# An antibody Fv against an AsnC/Lrp ligand-binding domain protein

The target is a transcription regulator AsnC/Lrp ligand binding domain-containing protein from a marine metagenome.

Target sequence: MIGSGTITKFTIEEGGGQPEALVLVSADSSIDTSKVSLKLTKLNGIKKIYEITGQYDICVIIQAPTINEINVCIDDLRKISGVTDTNTVIILKTIS

Starting Fv, numbered sequentially along each chain: VH: EVKLHQSGAELVNPGASVKISCKAPGYTFTNNVIEWVKQRPGHGLEWIGEISTKFGLINYNEKFKDKATFTADTSSNTAYMQLSSLTSDDSAVYYCAKGNFRYWGQGTTVTVSS VL: DIELTQSPSSMYASLGERVTITCKASQDVSDEVNWFQQKPGKSPKTLIYHTDNLLDGVPSRFSGSGSGQDYSLIISSLEFEDMGIYYCLQDSITSITFGGGTKLELK

In silico complex, binder last:
């Protein structure tokens, strides 16, 4: 897991898919989670969004052509009003 | 330069409906939310609502909830807004916008005959 | 809903003058304020997003500032092409609203 949630180095398999990251998001409890989810869909690079139970409220899959674009998306995600905490996980390999 | 293309001007009777199209160019990495905005002389700009064409999420301004209906055709990158039960108050220029309002359509003038 | 109050509603200014347009929100909008210019018969043109980020191709004489409830658009030295109507918009979680506009005319 990469520290501050900024991806500094990433190895991508040749001929594979684009780089991906998974971000767990805590939302402000005073705000309807669905409104935060809609705000997240406005970011570039959002592949999927799940509203989840447990420790976090939303799980976001980011996919972008480059690691730099993933980093930009993560930075923009953290700036969204209503987002109180994030936990970023780099997807190293997709098994399907 | 990214430009959104909207359908042409409409002259319609009171009580009718109209459907405005908004075609976005193929942006592979920009967000896919379309915003809809109304502008009447003397009333400034009013936000009607937004649709995420990728996720099918819709958020209407409460004022327009019973007036506007959003749909999209993802295969043609086209969003639609239908306005129903038209009255003279609906005569306006309607805009679509994308990329958190970075890109705007040219506007569609709707005139409701009295 | 969050109300945006723009001031002034209209103004006259001379070429080369520094112009400041303000936008006050009824509650904290967390810097999610955009500024637009609209010329007669044209669609709005975005100048600034997220309070102070100037879009590519927008002249550097335009700048934005603010935080919380109070935001400003600044034109450092007015030019002929700057005449038109300026709007603020807030894009916070609750809803999207526009300010009432500021008509800028040459003195």
């Amino acid at each position: 897991m990469i520290g501050s949630g900024t991806i500094t180095k990433f190895t991508i398999e040749e001929g594979g898919g684009q780089p991906e990251a998974l971000v767990l998001v805590s939302a402000d409890s005073s705000i309807d989670t669905s409104k935060v989810s809609l705000k997240l869909t406005k970011l570039n690079g959002i592949k999927k969004i799940y509203e989840i139970t447990g420790q976090y409220d939303i799980c976001v899959i980011i996919q972008a052509p480059t690691i730099n674009e993933i980093n930009v998306c993560i930075d923009d995600l953290r700036k969204i009003s209503g987002v109180t905490d994030t936990n970023t996980v780099i997807i190293l390999k997709t098994i399907s | 330069e990214v430009k959104l293309h909207q359908s042409g001007a409409e002259l319609v009777n009171p009580g009718a409906s109209v459907k405005i199209s908004c075609k976005a160019p193929g942006y592979t990495f920009t967000n896919n939310v379309i915003e809809w905005v109304k502008q009447r002389p003397g009333h400034g700009l009013e936000w009607i609502g937004e649709i995420s064409t990728k996720f099918g999420l819709i958020n209407y301004n409460e004022k327009f909830k019973d007036k506007a209906t959003f749909t999209a055709d993802t295969s043609s990158n086209t969003a639609y807004m239908q306005l129903s039960s038209l009255t003279s108050d609906d005569s306006a220029v309607y805009y679509c916008a994308k990329g958190n309002f970075r890109y705007w359509g040219q506007g569609t003038t709707v005139t409701v005959s009295s | 809903d969050i109300e945006l109050t723009q001031s002034p509603s209209s103004m006259y200014a001379s070429l080369g003058e520094r112009v400041t347009i303000t936008c006050k929100a009824s509650q904290d909008v967390s810097d999610e304020v955009n500024w637009f210019q609209q010329k007669p018969g044209k669609s709005p043109k975005t100048l600034i997003y997220h309070t102070d980020n100037l879009l590519d191709g927008v002249p550097s004489r335009f700048s934005g500032s603010g935080s919380g409830q109070d935001y400003s658009l600044i034109i450092s030295s007015l030019e002929f092409e700057d005449m038109g109507i300026y709007y603020c918009l807030q894009d916070s979680i609750t809803s999207i609203t526009f300010g009432g506009g500021t008509k800028l005319e040459l003195k």

Every structure and outcome here is a computer prediction, not a laboratory measurement.

## The light-chain loops

Does heavy N100S + light S30N + light D91L + light S92Y weaken or strengthen predicted binding? It strengthens it, and this variant becomes the running best. In CDR-L1, light N30 gains a hydrogen bond to the backbone of target K79. Both it and the new light Y92 in CDR-L3 rest against target S81. Light L91 gives up the aspartate's salt bridges to target K39 and K42 but keeps its backbone hydrogen bond to K39, while heavy position 100 loses only a faint contact. The added contacts may outweigh the lost charge pairs, though no single mutation can take the credit.

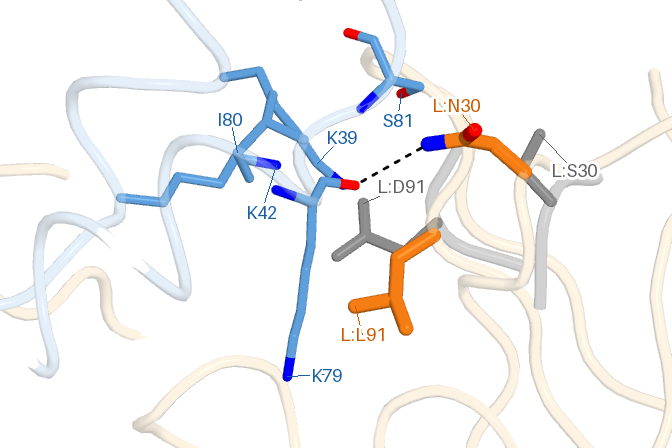
Light D91L and light S30N near target K39, K42, K79 and S81, with old side chains gray, new ones orange and target residues blue. The close-ups each come from a single predicted structure, whose polar contacts are dashed; some don't hold up in repeat predictions, and the text doesn't count them.

How does predicted affinity change with light I93D + light I96L? It holds steady, and the running best stays. Light I93 lies against target I31, K35 and S81 and makes backbone hydrogen bonds to K39 and S81; the aspartate keeps none of this reliably. Light position 96 grazes target K42 either way. A new backbone hydrogen bond from light Y92 to target K39 may help compensate.

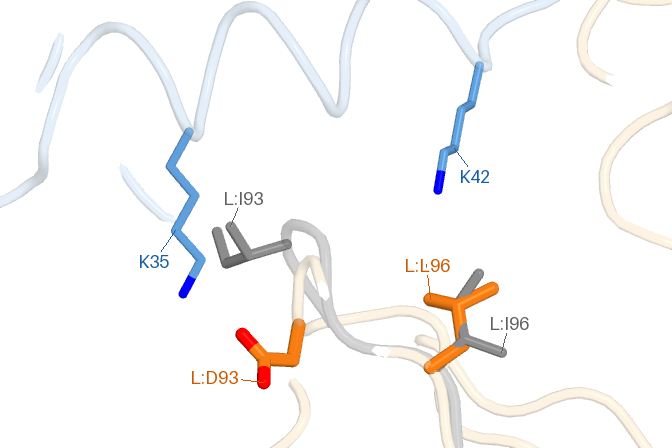
Light I93D and light I96L near target K35 and K42, with the old binder laid onto the new pose.

## The heavy-chain loops and their light-chain partners

Suppose heavy F29W + heavy N31F + light N30G + light Y92I were present. Would the model see a poorer binder? Yes, a much poorer one, so the variant is dropped. In CDR-H1, heavy W29 trades target E69 for N44 and G45, and heavy F31 has no lasting contact. Light G30 cannot make the asparagine's hydrogen bond to target K79, and light I92 no longer covers S81. Loosening that edge of the site is one plausible cause.

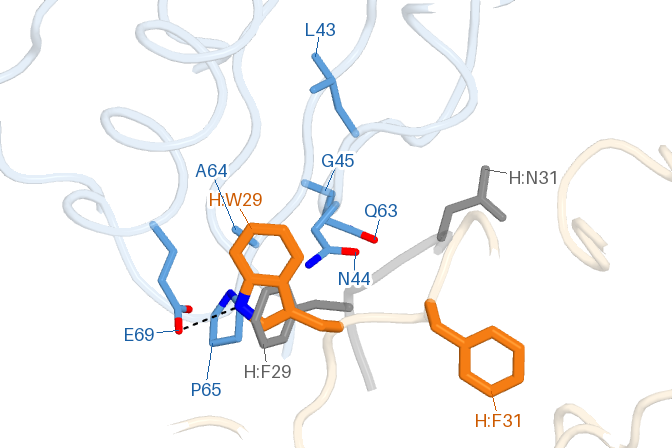
Heavy F29W and heavy N31F near target N44, G45, A64, P65 and E69.

What does heavy F29W + heavy E50Y + light L91E + light Y92Q do to predicted binding? It weakens it greatly, and the running best stands. Heavy Y50 still touches target K42 but cannot form the glutamate's salt bridge. Light E91 supplies a bridge to that lysine while losing the backbone bond to K39. Light Q92 leaves target S81, and heavy W29 exchanges A64 for N44. A substitute charge pair is apparently not enough to offset these changes.

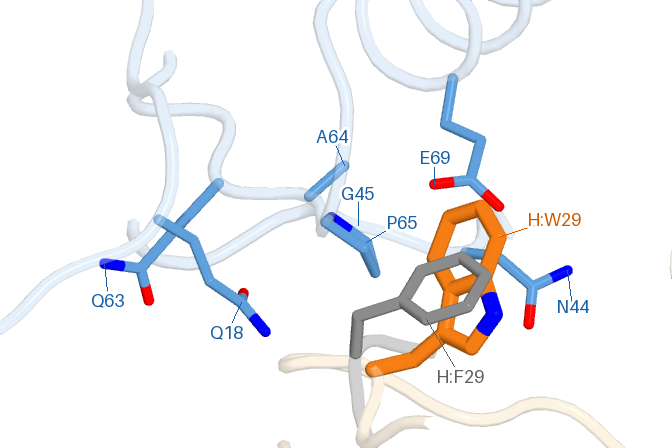
Heavy F29W near target N44, A64, P65 and E69.

Is heavy F29A + heavy F55P expected to weaken or strengthen binding? It weakens it sharply and is set aside. Heavy F29 had rested on target A64, P65 and E69, and heavy F55, in CDR-H2, on T41 and I46. The model cannot place this variant with confidence, so there are no new contacts to read. Losing two large hydrophobic rings may be the problem, and proline could also bend the loop.

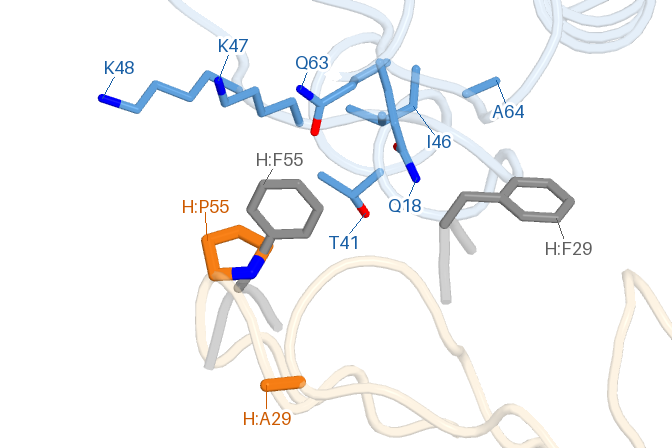
Heavy F29A and heavy F55P near target T41, I46 and A64, with the variant laid onto the earlier design's pose.

What change in predicted affinity follows heavy T30P + heavy F55H? It falls steeply, leaving the running best in place. Heavy T30 had touched target N44, but again no reliable pose emerges. Histidine is smaller and more polar than phenylalanine and may suit the surface at target I46 less well, though the proline could equally be responsible.

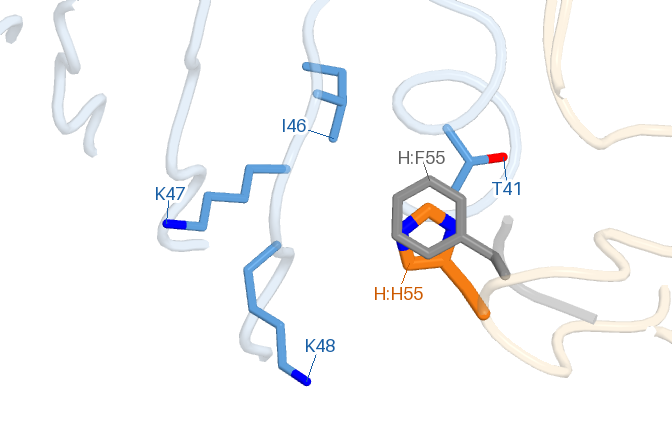
Heavy F55H near target T41, I46, K47 and K48.

With heavy N59Y + light H50Y, would the predicted binder be poorer? Yes, far poorer, and neither mutation is kept. Heavy Y59 makes fuller contact with target L38 than the asparagine did, but light Y50, in CDR-L2, only skims K79, which the histidine lay against. Heavy V33 also loses target K42, and light E32 loses contacts with S81. The larger rings may keep their neighbors from seating properly.

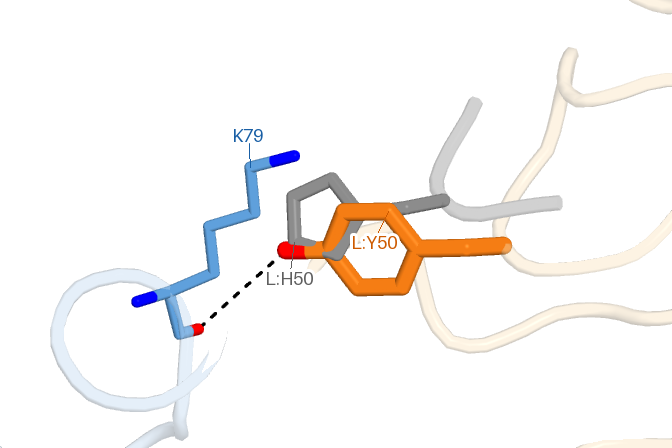
Light H50Y near target K79.

## The loops along the target's K35–K42 helix

What effect does light V33F + light I93D have on modelled binding? It strengthens it, giving a new running best. Light position 33 has no stable target contact before or after. Light D93 sheds the isoleucine's contacts except for the backbone hydrogen bond to target K39. The pose shifts: heavy F29 leaves target A64, P65 and E69, while heavy V33 and heavy E50 close on L38 and heavy F55 reaches I49. Since light I93D brought no net gain alongside light I96L, the phenylalanine may help indirectly, perhaps by reshaping the loops, but it is never tested alone.

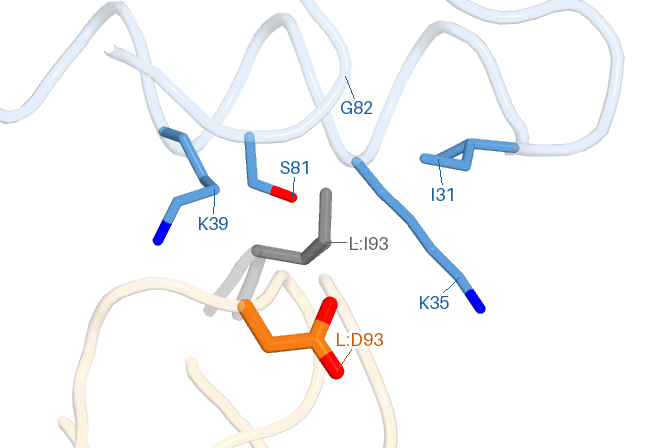
Light I93D near target I31, K35, K39 and S81.

Does heavy F55Y + heavy S100T + light D93E + light T94V weaken or strengthen the modelled interaction? It weakens it severely, so the running best is unchanged. Heavy Y55 keeps target T41 and I49 but loses I46 and K47. Light E93 drops the backbone bond to target K39, and light V94 gives up the threonine's contacts with K35 and K39. Heavy T100 gains a hydrogen bond to the backbone of target K42, but the pose moves and two contacts with L38 disappear. Even conservative substitutions seem able to unseat this helix when combined.

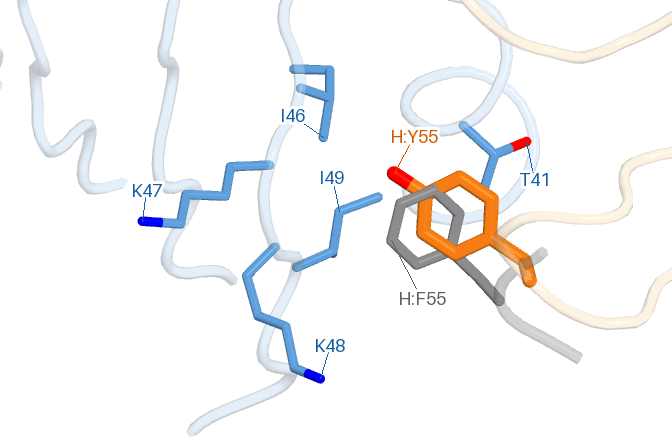
Heavy F55Y near target T41, I46, K47 and I49.

Where does predicted affinity go with heavy N59D + light Y92L? It falls a long way, and the pair is discarded. Heavy D59 keeps the contact with target K35 and adds a salt bridge. Light L92, however, only brushes target K39 and S81, and the backbone bonds from light positions 91 and 92 to K39 both vanish. The tyrosine may hold CDR-L3 where its backbone can bond, which could be worth more than an extra charge pair.

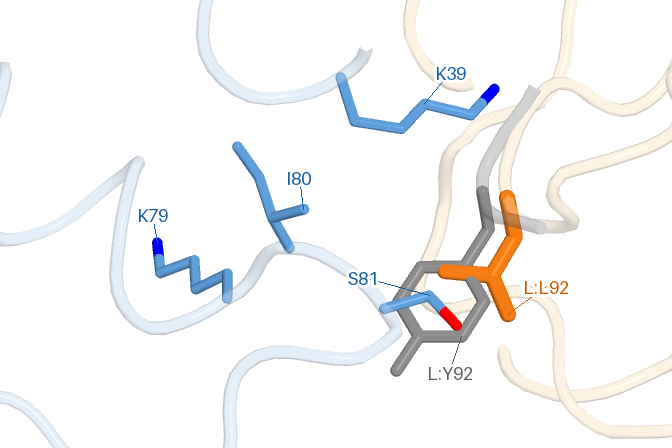
Light Y92L near target K39, K79 and S81.

Suppose the Fv carried heavy V33T + heavy L57T. Would it be expected to bind more poorly? Yes, much more poorly, and the running best remains. Heavy T33 keeps target K42 but loses L38. Heavy T57 only grazes L38, whereas the leucine lay against both it and S37. The pose shifts, and heavy E50 leaves L38 too. Small, polar threonines probably make a poor cover for this hydrophobic side chain.

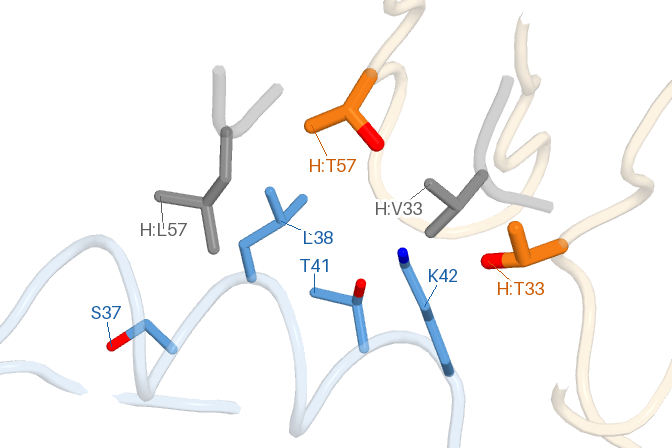
Heavy V33T and heavy L57T near target S37, L38 and K42.

What does heavy L57M + light L91E do to computed binding? It weakens it greatly, so neither mutation carries forward. Heavy M57 retains target L38 but not S37, and light E91 loses the backbone bond to K39 without making a salt bridge of its own. In the shifted pose, heavy V33 and heavy E50 both come off target L38. Placing an acid near the target's lysines seems no guarantee of a useful pairing.

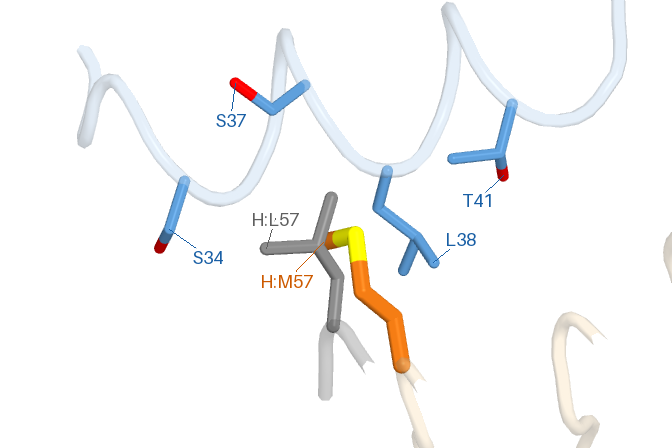
Heavy L57M near target S37 and L38.

## CDR-H2 and the surrounding loops

Would heavy I58A + heavy N59W + heavy S100Q + light Y92L weaken or strengthen predicted binding? It weakens it drastically and is not retained. Heavy W59 moves from target K35 to L38, heavy A58 loses a faint touch on L38, and heavy Q100 remains marginal at K42. Light L92 makes no stable contact. Also gone are the salt bridge from heavy E35 to target K42 and the backbone bond from light L91 to K39, so the hold on both lysines appears to suffer.

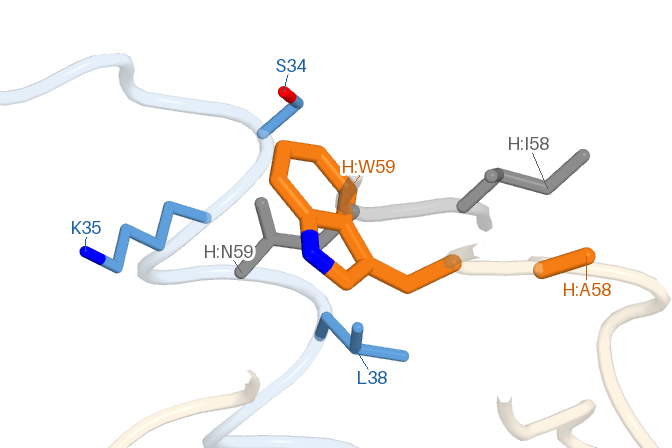
Heavy N59W and heavy I58A near target K35 and L38.

How does predicted affinity respond to heavy N31P + heavy S100G + light L91S + light Y92E? It falls, though less steeply, and the running best stays. Heavy P31 loses target K42, while heavy G100 gains a backbone-to-backbone hydrogen bond with it. Light E92 forms a salt bridge to target K39, but light positions 91 and 92 lose their backbone bonds there, and the tyrosine's contact with S81 goes. The new polar contacts may only partly repay these losses and a shift that pulls heavy V33 and heavy E50 off target L38.

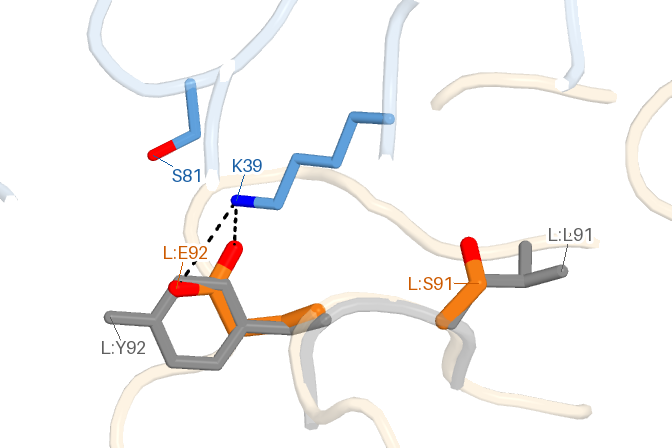
Light Y92E and light L91S near target K39 and S81, with the old binder laid onto the new pose.

Given heavy S52T + heavy I58A, would the model expect a poorer binder? Yes, a far poorer one, and the variant is dropped. Heavy position 52 shifts its faint contacts from target L38 and T41 to T41 and K42, and heavy A58 no longer reaches L38. These small changes explain little directly. However, the pose moves, costing two contacts with L38 and the bridge from heavy E35 to target K42, so these positions may support the shape of CDR-H2.

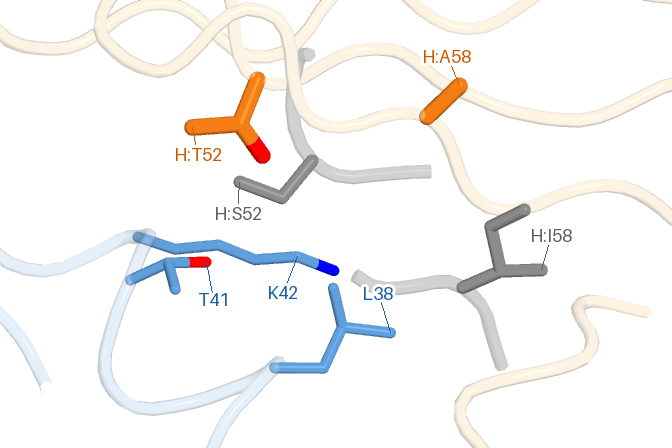
Heavy S52T and heavy I58A near target L38, T41 and K42.

What does heavy T53P + light V29A do to predicted binding? It strengthens it, and the variant becomes the running best. Neither position has a stable target contact before or after, and heavy F55 even loses target I49, so the contacts do not explain the gain. Proline might stiffen CDR-H2, or alanine might ease the fit within CDR-L1.

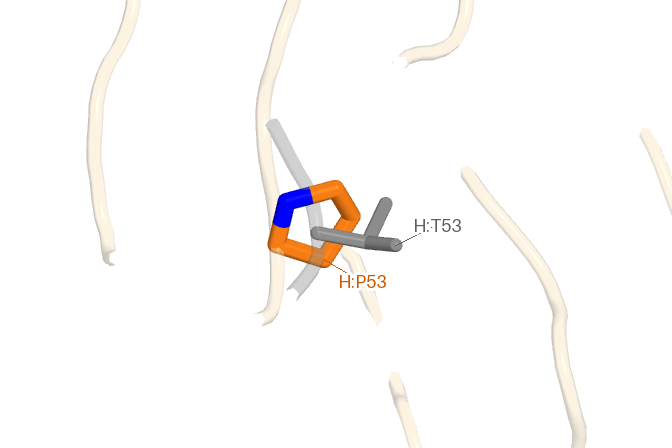
Heavy T53P, with no target residue close enough to be drawn.

## What this target wants from a binder

The best design carries heavy T53P + heavy N100S + light V29A + light S30N + light V33F + light D91L + light S92Y + light I93D. It is predicted to bind far better than the start, with a confidently modelled interface.

Final sequence: VH: EVKLHQSGAELVNPGASVKISCKAPGYTFTNNVIEWVKQRPGHGLEWIGEISPKFGLINYNEKFKDKATFTADTSSNTAYMQLSSLTSDDSAVYYCAKGSFRYWGQGTTVTVSS VL: DIELTQSPSSMYASLGERVTITCKASQDANDEFNWFQQKPGKSPKTLIYHTDNLLDGVPSRFSGSGSGQDYSLIISSLEFEDMGIYYCLQLYDTSITFGGGTKLELK

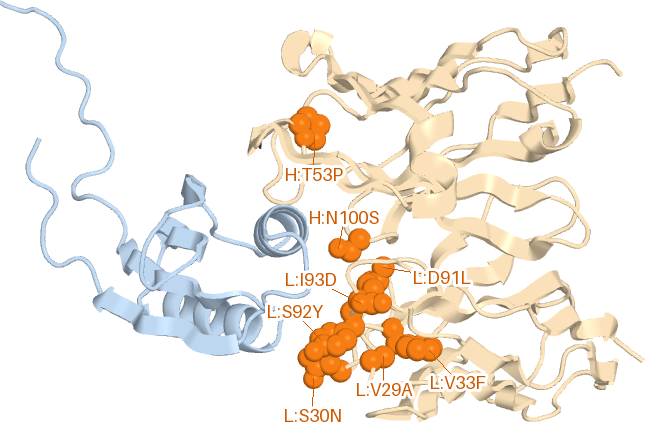
The whole final complex, with the target pale blue, the binder pale orange and side chains that differ from the start as orange spheres.

The predictions favor a close fit along the target's K35–K42 helix. Target K42 takes two acids, heavy E35 and heavy E50, with heavy N31 and heavy V33 alongside. Target L38 suits hydrophobic cover from heavy V33 and heavy L57. Heavy F55 provides a nonpolar ring against target T41 and I46, and the small heavy S52 hydrogen-bonds to T41.

Target K39 is held by backbone hydrogen bonds from light L91, Y92 and D93, so loop shape seems to matter more there than added charge. Light T94 and heavy N59 offer modest polar side chains against target K35. At the edge, the predictions favor a tyrosine at light 92 against target S81 and an asparagine at light 30 bonding to the backbone of K79.

Because mutations always come in groups, the cautions are tentative. The predictions disfavor replacing heavy F55, heavy L57 or light Y92, putting bulky rings at heavy 59, trimming heavy I58, and gaining a salt bridge at the expense of the backbone bonds to target K39 or the cover over L38.